# A minibinder, one variant at a time

Our target was an Ig-like domain-containing protein from Astyanax mexicanus.

Target sequence: MLVRWVWLVVFLSFCDGNDPFSVVVPRAPVYGLLGSSVTLPCSISPTLNAVNFEVLWFRPQEGHTPILFYQDLEIRKNPRNPQFQGRVSLIGGLDKGNVSVKLENIRLEDKGEYICRVEKTDEGEEWYDEATVSLQVRGEEL

Starting binder: MSKEEYREAYEALKDDPEFMELYEKYAEVERRFFAEGGGGVSYEEYRRPYVAEKRALYRWLKRNQ

Predicted complex (target, then binder):
């Protein structure tokens, strides 16, 4: 009885204010064909307009060096990871919490882990979450 | 914060020495973080001054609405 009411009150308070979000990615690996393009899927839950958020994609094995950095309504240049320049872009839908990226011209060294991180620092807040997407790369045929 | 709101707050605060200290700290880490070769600044070292400067701008906007 009391535990149920406390849970409901906590839930309502959580939803009324600066509600946090979660970063959601598939558990299964994403498969990309060598030389082609692939989407690295990532979204936030609940659905929120992320246009004023920060979005980072990076690889853990490279010291968290960003391959894409969206901040202040634009994609920021990042010379720390030139191997990915020109090959990574947002697919659209930031206003609906879609922060997925397209990776073009896939190479064998692109296989492995990618971290999707979303931050909300606007309006005096500070919240973030992140999740990991695994990419497997296959040859052109079979 | 929209680009117009950012510009308005910055123009109002650019003559405030306390704000300019935050802004210059942010500007230094931003330059190093985006420098060719990576500059030796981690994302966490970049993020803190960025958030501090952004909060100062937001506080001004809230007071002047």
């Amino acid at each position: 009885m009391l535990v149920r009411w406390v849970w409901l009150v906590v839930f309502l308070s959580f939803c009324d204010g600066n509600d946090p979000f979660s970063v959601v990615v598939p558990r299964a690996p994403v498969y990309g064909l060598l030389g082609s393009s692939v989407t690295l899927p990532c979204s936030i839950s609940p659905t929120l307009n992320a246009v004023n958020f920060e979005v980072l994609w990076f690889r853990p094995q490279e010291g968290h060096t960003p391959i894409l950095f969206y901040q202040d309504l634009e994609i920021r240049k990042n010379p720390r990871n030139p191997q990915f320049q020109g090959r990574v872009s947002l697919i659209g839908g930031l206003d609906k919490g879609n922060v997925s990226v397209k990776l073009e011209n896939i190479r064998l060294e692109d296989k492995g882990e990618y971290i999707c991180r979303v931050e909300k620092t606007d309006e005096g807040e500070e919240w973030y979450d992140e999740a990991t997407v695994s990419l497997q790369v296959r040859g052109e045929e079979l | 914060m929209s680009k117009e709101e950012y510009r308005e707050a910055y123009e109002a605060l650019k003559d405030d020495p306390e704000f300019m200290e935050l802004y210059e700290k942010y500007a230094e880490v931003e330059r190093r973080f985006f420098a060719e070769g990576g500059g030796g600044v981690s994302y966490e070292e970049y993020r803190r001054p960025y958030v501090a400067e952004k909060r100062a701008l937001y506080r001004w906007l809230k007071r002047n609405q």

Every structure here was predicted, and every outcome came from a computed assessment of the interface, not from a measurement.

## Variant 1

We began with Phe33Tyr/Val41Met/Lys54Arg/Arg55Met. Binder Phe33 lay against target Phe69, and the Val41 backbone hydrogen-bonded to target Arg80. Lys54 engaged target Glu54 and Thr121, while Arg55 paired with target Glu126.

The modelled interaction got weaker. Tyr33 added a hydrogen bond to the backbone of target His64, and Arg54 bridged target Glu54 and Asp72. But the methionines gave up the Arg80 and Glu126 links and the binder shifted, which may have outweighed those gains.

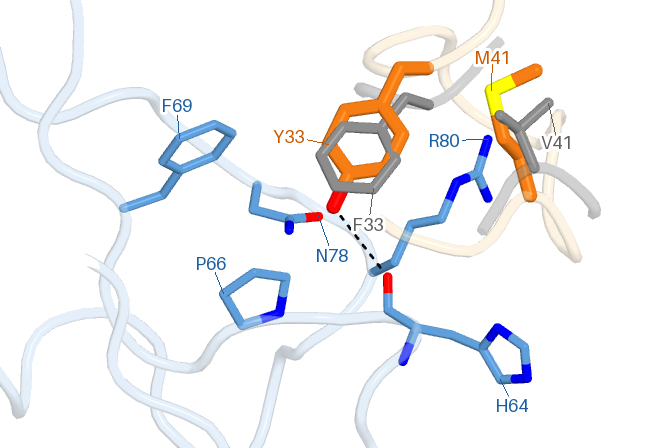
Phe33Tyr/Val41Met near target His64, Phe69 and Arg80, with old side chains gray, new ones orange and target residues blue. In every panel, a dashed line is a polar contact in that particular model; the description keeps to bonds found in a majority of the models.

## Variant 2

Next came Phe34Tyr/Arg55Phe. Phe34 rested on target Phe69, Arg76 and Lys77, and Arg55 had its salt bridge to target Glu126.

The predicted interaction became far weaker. The binder could not be placed reliably, so contacts offered no explanation, though removing a positive charge beside an acidic loop was one plausible cost.

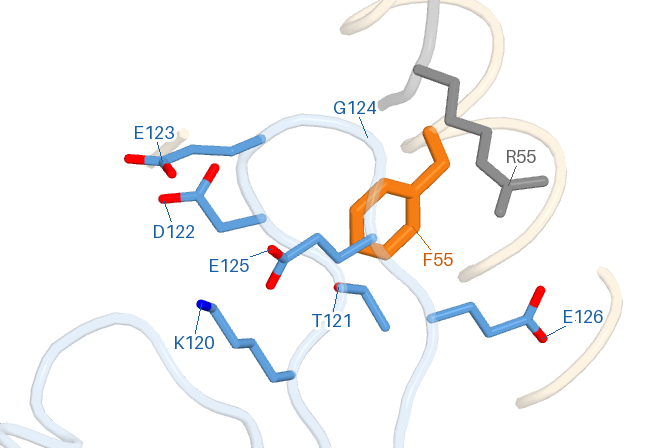
Arg55Phe, superimposed on the earlier pose, beside target residues Lys120 through Glu126.

## Variant 3

Tyr50Val/Lys54Leu changed neighbours on the binder's third helix. Tyr50 hydrogen-bonded to target Glu54 and Asp72 and leaned on Gln71; Lys54 paired with that same glutamate.

The result was a much weaker modelled interaction, with no dependable arrangement of the chains. Valine and leucine side chains cannot hydrogen-bond, so the target's acids probably lost their partners.

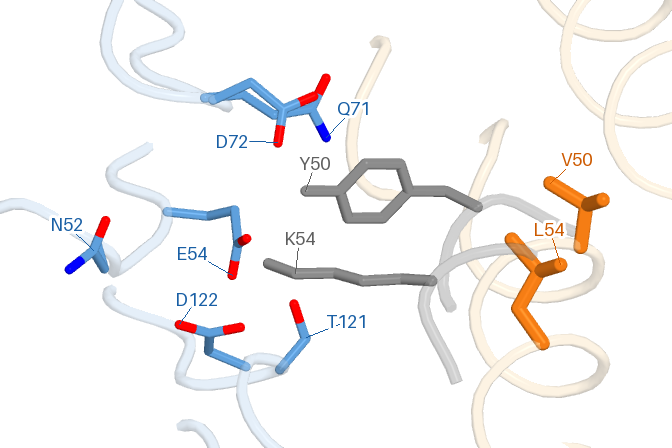
Tyr50Val/Lys54Leu, overlaid on the earlier pose, near target Glu54, Gln71, Asp72 and Thr121.

## Variant 4

In Lys3Arg/Phe33Tyr, the original lysine had no consistent partner, and the phenylalanine sat against target Phe69.

The modelled interaction got stronger, making this the best design so far. Tyr33 kept Phe69 and also reached target Arg80, while Arg3 grazed target Asp72 and Leu73. The broader packing may have helped, but neither mutation was tested alone.

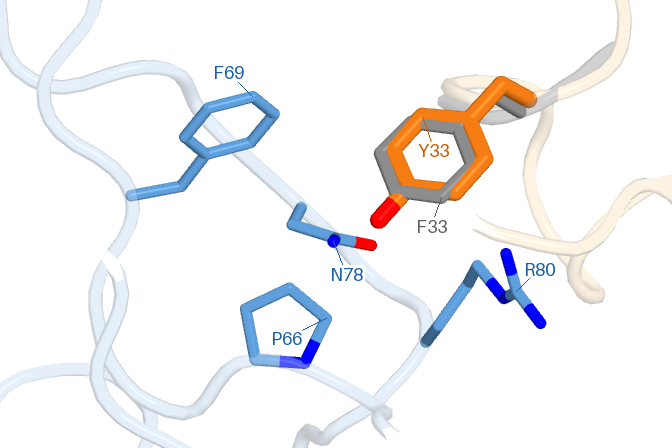
Phe33Tyr among target Pro66, Phe69, Asn78 and Arg80.

## Variant 5

On that background came Arg3Lys/Glu30Asp/Ala35Phe/Tyr43Lys. Arg3 and Ala35 only brushed the target, whereas Glu30 paired with target Arg76. Tyr43 nestled against target Leu56, Phe69 and Glu119, hydrogen-bonding to the glutamate.

Predicted binding weakened sharply, leaving no trustworthy pose. Replacing a well-packed ring with lysine was one likely cause, and shortening the acid at position 30 another.

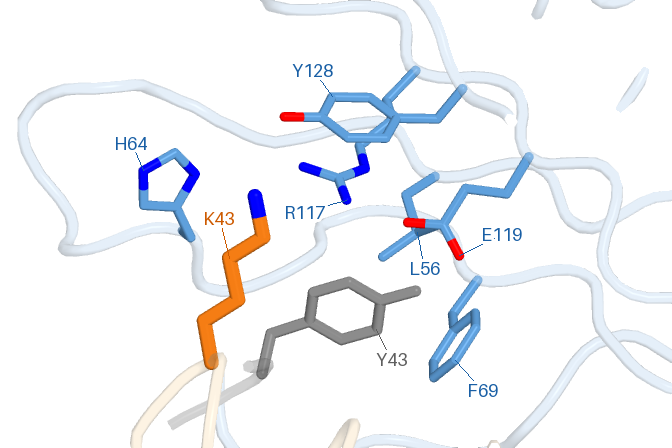
Tyr43Lys, placed on the earlier pose, near target Leu56, Phe69 and Glu119.

## Variant 6

Then we had Tyr33Ile/Arg47His/Val51Asn/Tyr58Lys. Tyr33 touched target Phe69 and Arg80, and Arg47 paired with target Glu126. Val51 met target Thr121, and Tyr58 covered target Glu123 and Gly124.

This gave a far weaker computed interaction. The binder's placement was uncertain, so the loss could not be traced to particular contacts.

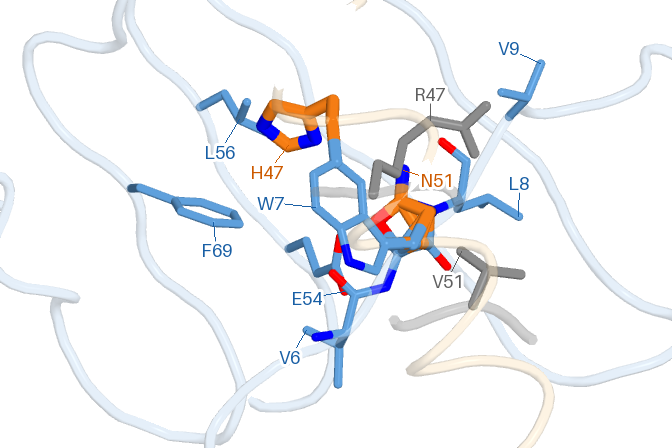
Arg47His/Val51Asn, drawn with target Val6 through Val9, Glu54, Leu56 and Phe69.

## Variant 7

What about Gly38Ala/Tyr43Phe? Gly38 skimmed target Arg80, and Tyr43 combined ring packing with a hydrogen bond to target Glu119.

The modelled interaction weakened. Phe43 preserved the packing but lost the bond, and binder Lys54 switched from target Glu54 to Asp72. That suggested a role for the hydroxyl, although alanine might also have restricted the binder's loop.

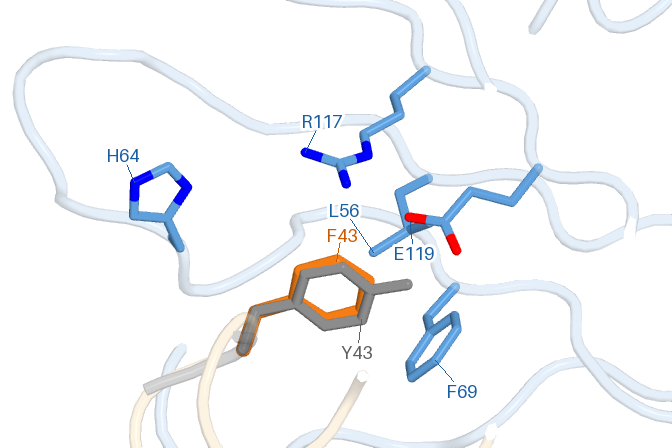
Tyr43Phe beside target Leu56, Phe69 and Glu119.

## Variant 8

This variant carried Ala27Leu/Arg47Lys/Glu53Tyr/Arg55Lys. Ala27 and Glu53 had no lasting target contacts. Both arginines paired with target Glu126; Arg47 also sat near the target's positive Arg117, and Arg55 bonded to the backbone of target Gly124.

The predicted interaction grew stronger, and all four mutations were carried forward. Lys47 now paired with target Glu119, though still near Arg117, while Lys55 held Glu126 and Gly124. Binder Lys54 moved from target Glu54 to Asp72. Giving each lysine its own acid may have helped, as might indirect effects of Leu27 and Tyr53, which stayed off the interface.

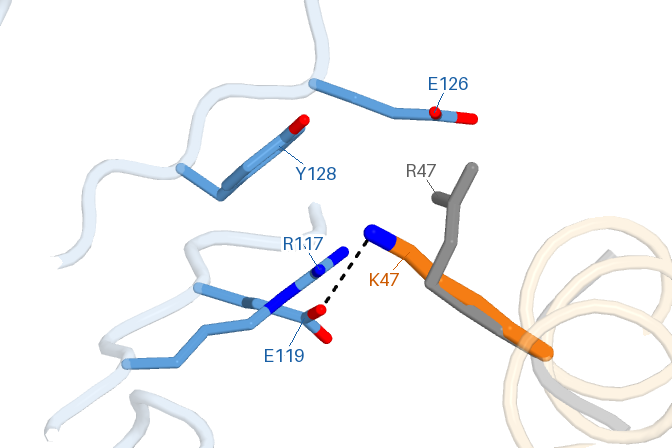
Arg47Lys with target Arg117, Glu119, Glu126 and Tyr128.

## Variant 9

Glu30Ala/Gly40Arg/Tyr46Gln/Lys62Arg followed. Glu30 and Lys62 formed salt bridges with target Arg76 and Glu123, respectively. Gly40 grazed target Arg80, and Tyr46 lay across target Phe69 and Gln71.

Modelled binding became much weaker. Arg62 kept its bridge, and Gln46 still touched Phe69 and hydrogen-bonded to Gln71, but Ala30 and Arg40 found no stable partners. Losing the Arg76 bridge and the ring probably hurt; binder Glu44 also lost its bridge to target Arg117.

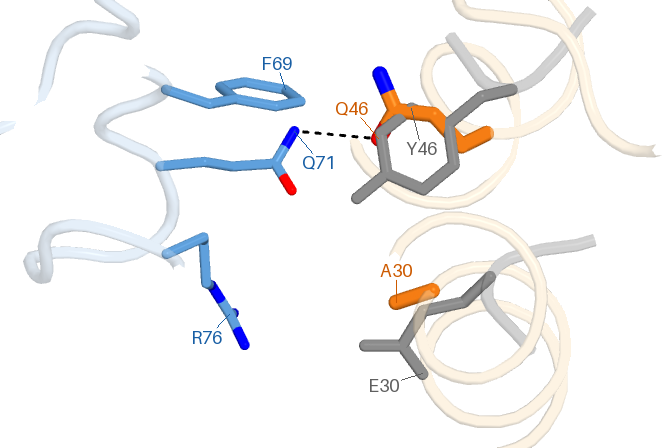
Glu30Ala/Tyr46Gln near target Phe69, Gln71 and Arg76.

## Variant 10

Val51His/Lys55Asn took us back to the acidic loop. Val51 rested on target Thr121 and Glu126, and Lys55 held target Gly124 and Glu126.

The computed interaction got far weaker. His51 retained only Thr121, and Asn55 merely brushed Thr121 and Gly124. Both had let go of Glu126, a likely reason for the drop.

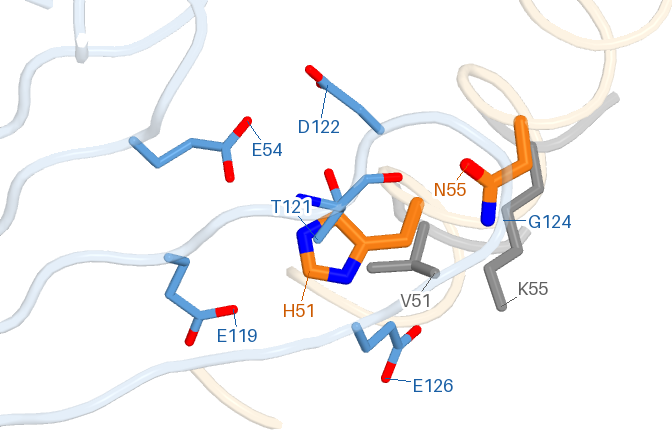
Val51His/Lys55Asn beside target Thr121, Gly124 and Glu126.

## Variant 11

Next was Phe34Met/Lys47Arg. Phe34 contacted target Phe69, Arg76 and Pro79, while Lys47 paired with target Glu119.

Here the modelled interaction weakened. Arg47 bridged both target Glu119 and Glu126, but Met34 no longer reached Pro79, and binder Lys55 lost its bond to target Gly124. Perhaps the extra salt bridge could not offset those losses.

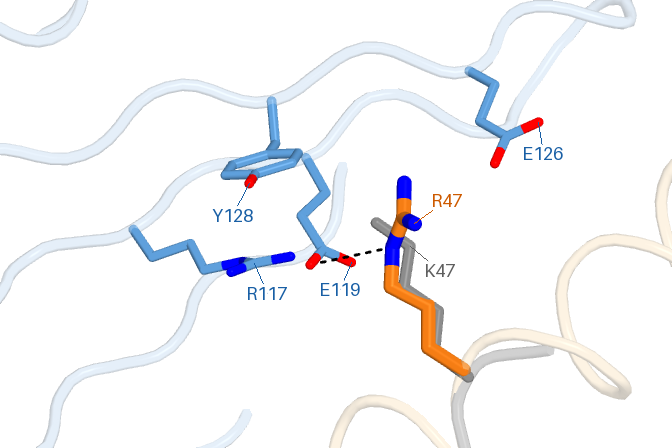
Lys47Arg among target Arg117, Glu119, Glu126 and Tyr128.

## Variant 12

Arg3Ile/Lys54Trp replaced an arginine lying against target Leu73 and a lysine paired with target Asp72.

A much weaker predicted interaction resulted. Each new side chain made only glancing contact with the old partner. A bulky, neutral tryptophan was presumably a poor substitute for a positive charge beside aspartate.

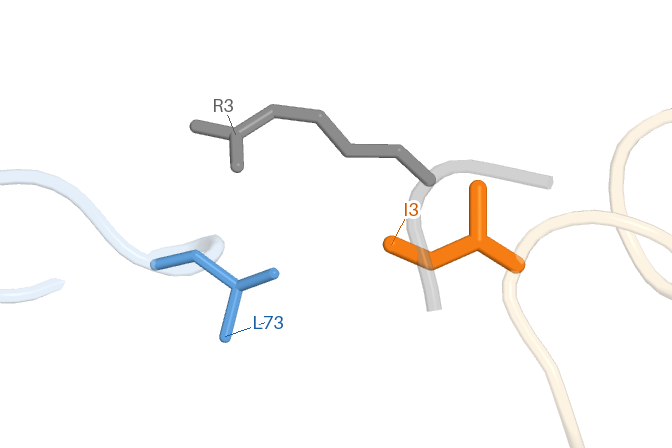
Arg3Ile next to target Leu73.

## Variant 13

With Tyr6Phe/Gly40Asp, we came to a tyrosine without persistent target contacts and a glycine that skimmed target Arg80.

The modelled interaction strengthened, and this became the best design so far. Neither new residue touched the target consistently, so contacts did not explain the gain. Longer-range attraction between Asp40 and target Arg80 was one possibility.

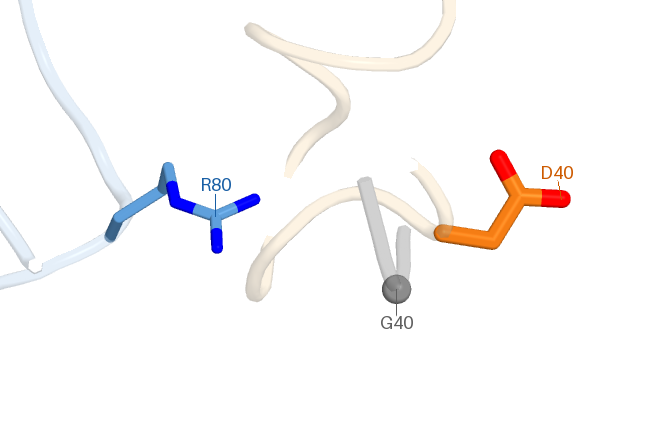
Gly40Asp with target Arg80.

## Variant 14

Then came Tyr33Trp/Glu36Asp/Tyr46Phe/Tyr58Gln. Tyr33 met target Phe69 and Arg80, and Glu36 brushed target Pro79. Tyr46 hydrogen-bonded to target Gln71 and Arg76, and Tyr58 covered target Asp122 and Glu123.

Predicted binding got far weaker, even though Trp33 additionally reached target His64 and Pro66. Asp36 still grazed Pro79. Phe46 lost its hydrogen bonds, and Gln58 traded packing for a bond to the Glu123 backbone; either change could have contributed.

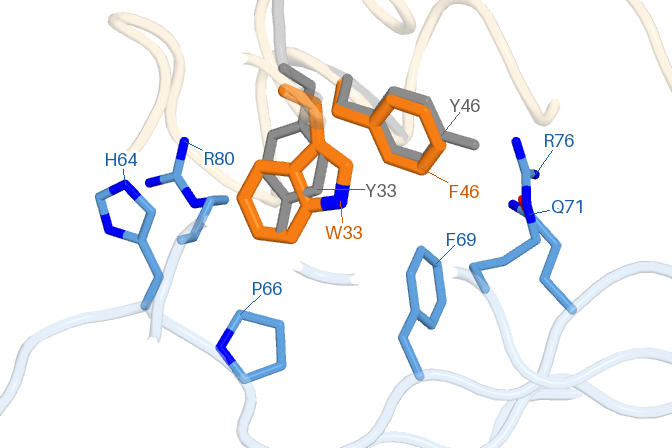
Tyr33Trp/Tyr46Phe with target His64, Pro66, Phe69, Gln71, Arg76 and Arg80.

## Variant 15

In Arg3Glu/Tyr50Arg, the old arginine lightly touched target Leu73. The tyrosine lay against target Glu54, Gln71 and Asp72, hydrogen-bonding to both acids.

The modelled interaction weakened greatly. Arg50 formed salt bridges with both acids, yet Glu3 had no steady partner, and binder Arg59 and Lys62 lost packing against target Glu123. Complementary charge may not have replaced the ring's fit, although the charge reversal at position 3 could also have mattered.

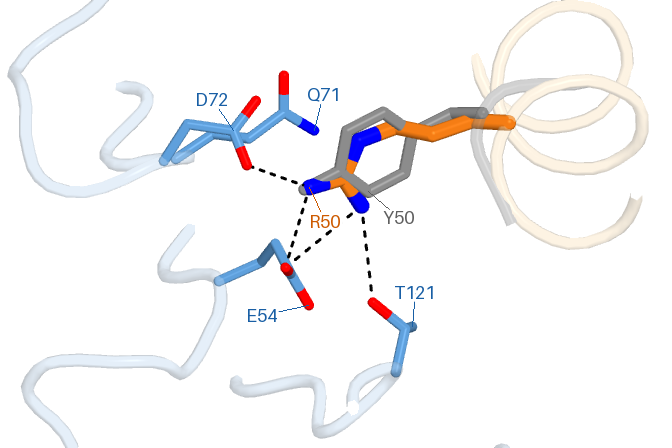
Tyr50Arg near target Glu54, Gln71, Asp72 and Thr121.

## Variant 16

Gly39Glu/Tyr50Leu/Lys54Thr/Tyr58Lys involved the same region. Tyr50 and Lys54 shared target Asp72, and Tyr58 lay on target Asp122 and Glu123. Farther away, Gly39 grazed target Arg80.

The computed interaction was far weaker, and no reliable pose emerged. As in variant 3, stripping away the partners of the target's acids was a plausible cause.

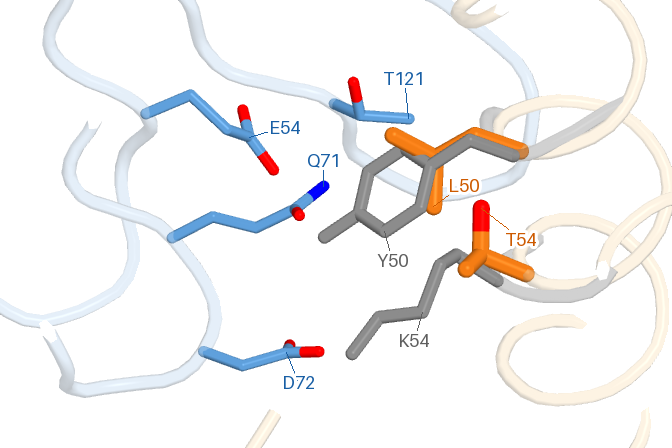
Tyr50Leu/Lys54Thr, superimposed on the earlier pose, near target Glu54, Gln71, Asp72 and Thr121.

## What this target wanted

The best design overall was variant 13, with a predicted interaction far stronger than at the start. It had accumulated Lys3Arg/Tyr6Phe/Ala27Leu/Phe33Tyr/Gly40Asp/Arg47Lys/Glu53Tyr/Arg55Lys.

Final binder: MSREEFREAYEALKDDPEFMELYEKYLEVERRYFAEGGGDVSYEEYKRPYVAYKKALYRWLKRNQ

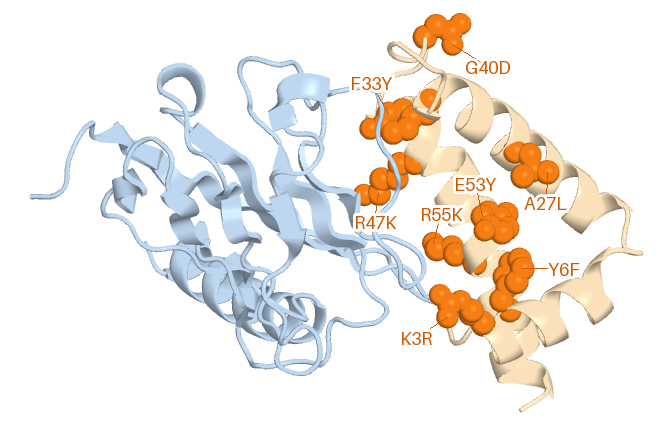
The final complex, with the target pale blue, the binder pale orange and side chains differing from the start as orange spheres.

So what did we learn? Mutations always came in groups, so preferences at single positions remained inferences. First, the predictions favored aromatic binder residues around target Phe69: Tyr33, Phe34, Tyr43 and Tyr46, with the last two offering hydroxyls to target Glu119, Gln71 and Arg76. They also favored tyrosine at 50, against target Glu54 and Asp72, with compact Val51 and aromatic Tyr58 along the target's acidic loop.

Second, they favored matched charges. Binder lysines at 47, 54, 55 and 62 faced acidic parts of the target, while binder Glu30 and Glu44 met target Arg76 and Arg117.

The changes to avoid, according to these predictions, were replacing the interface rings with non-aromatic side chains, removing their hydrogen-bonding hydroxyls, and neutralizing binder positions 30, 54 or 55. Variants that did so had weaker modelled interactions, even when they gained contacts elsewhere.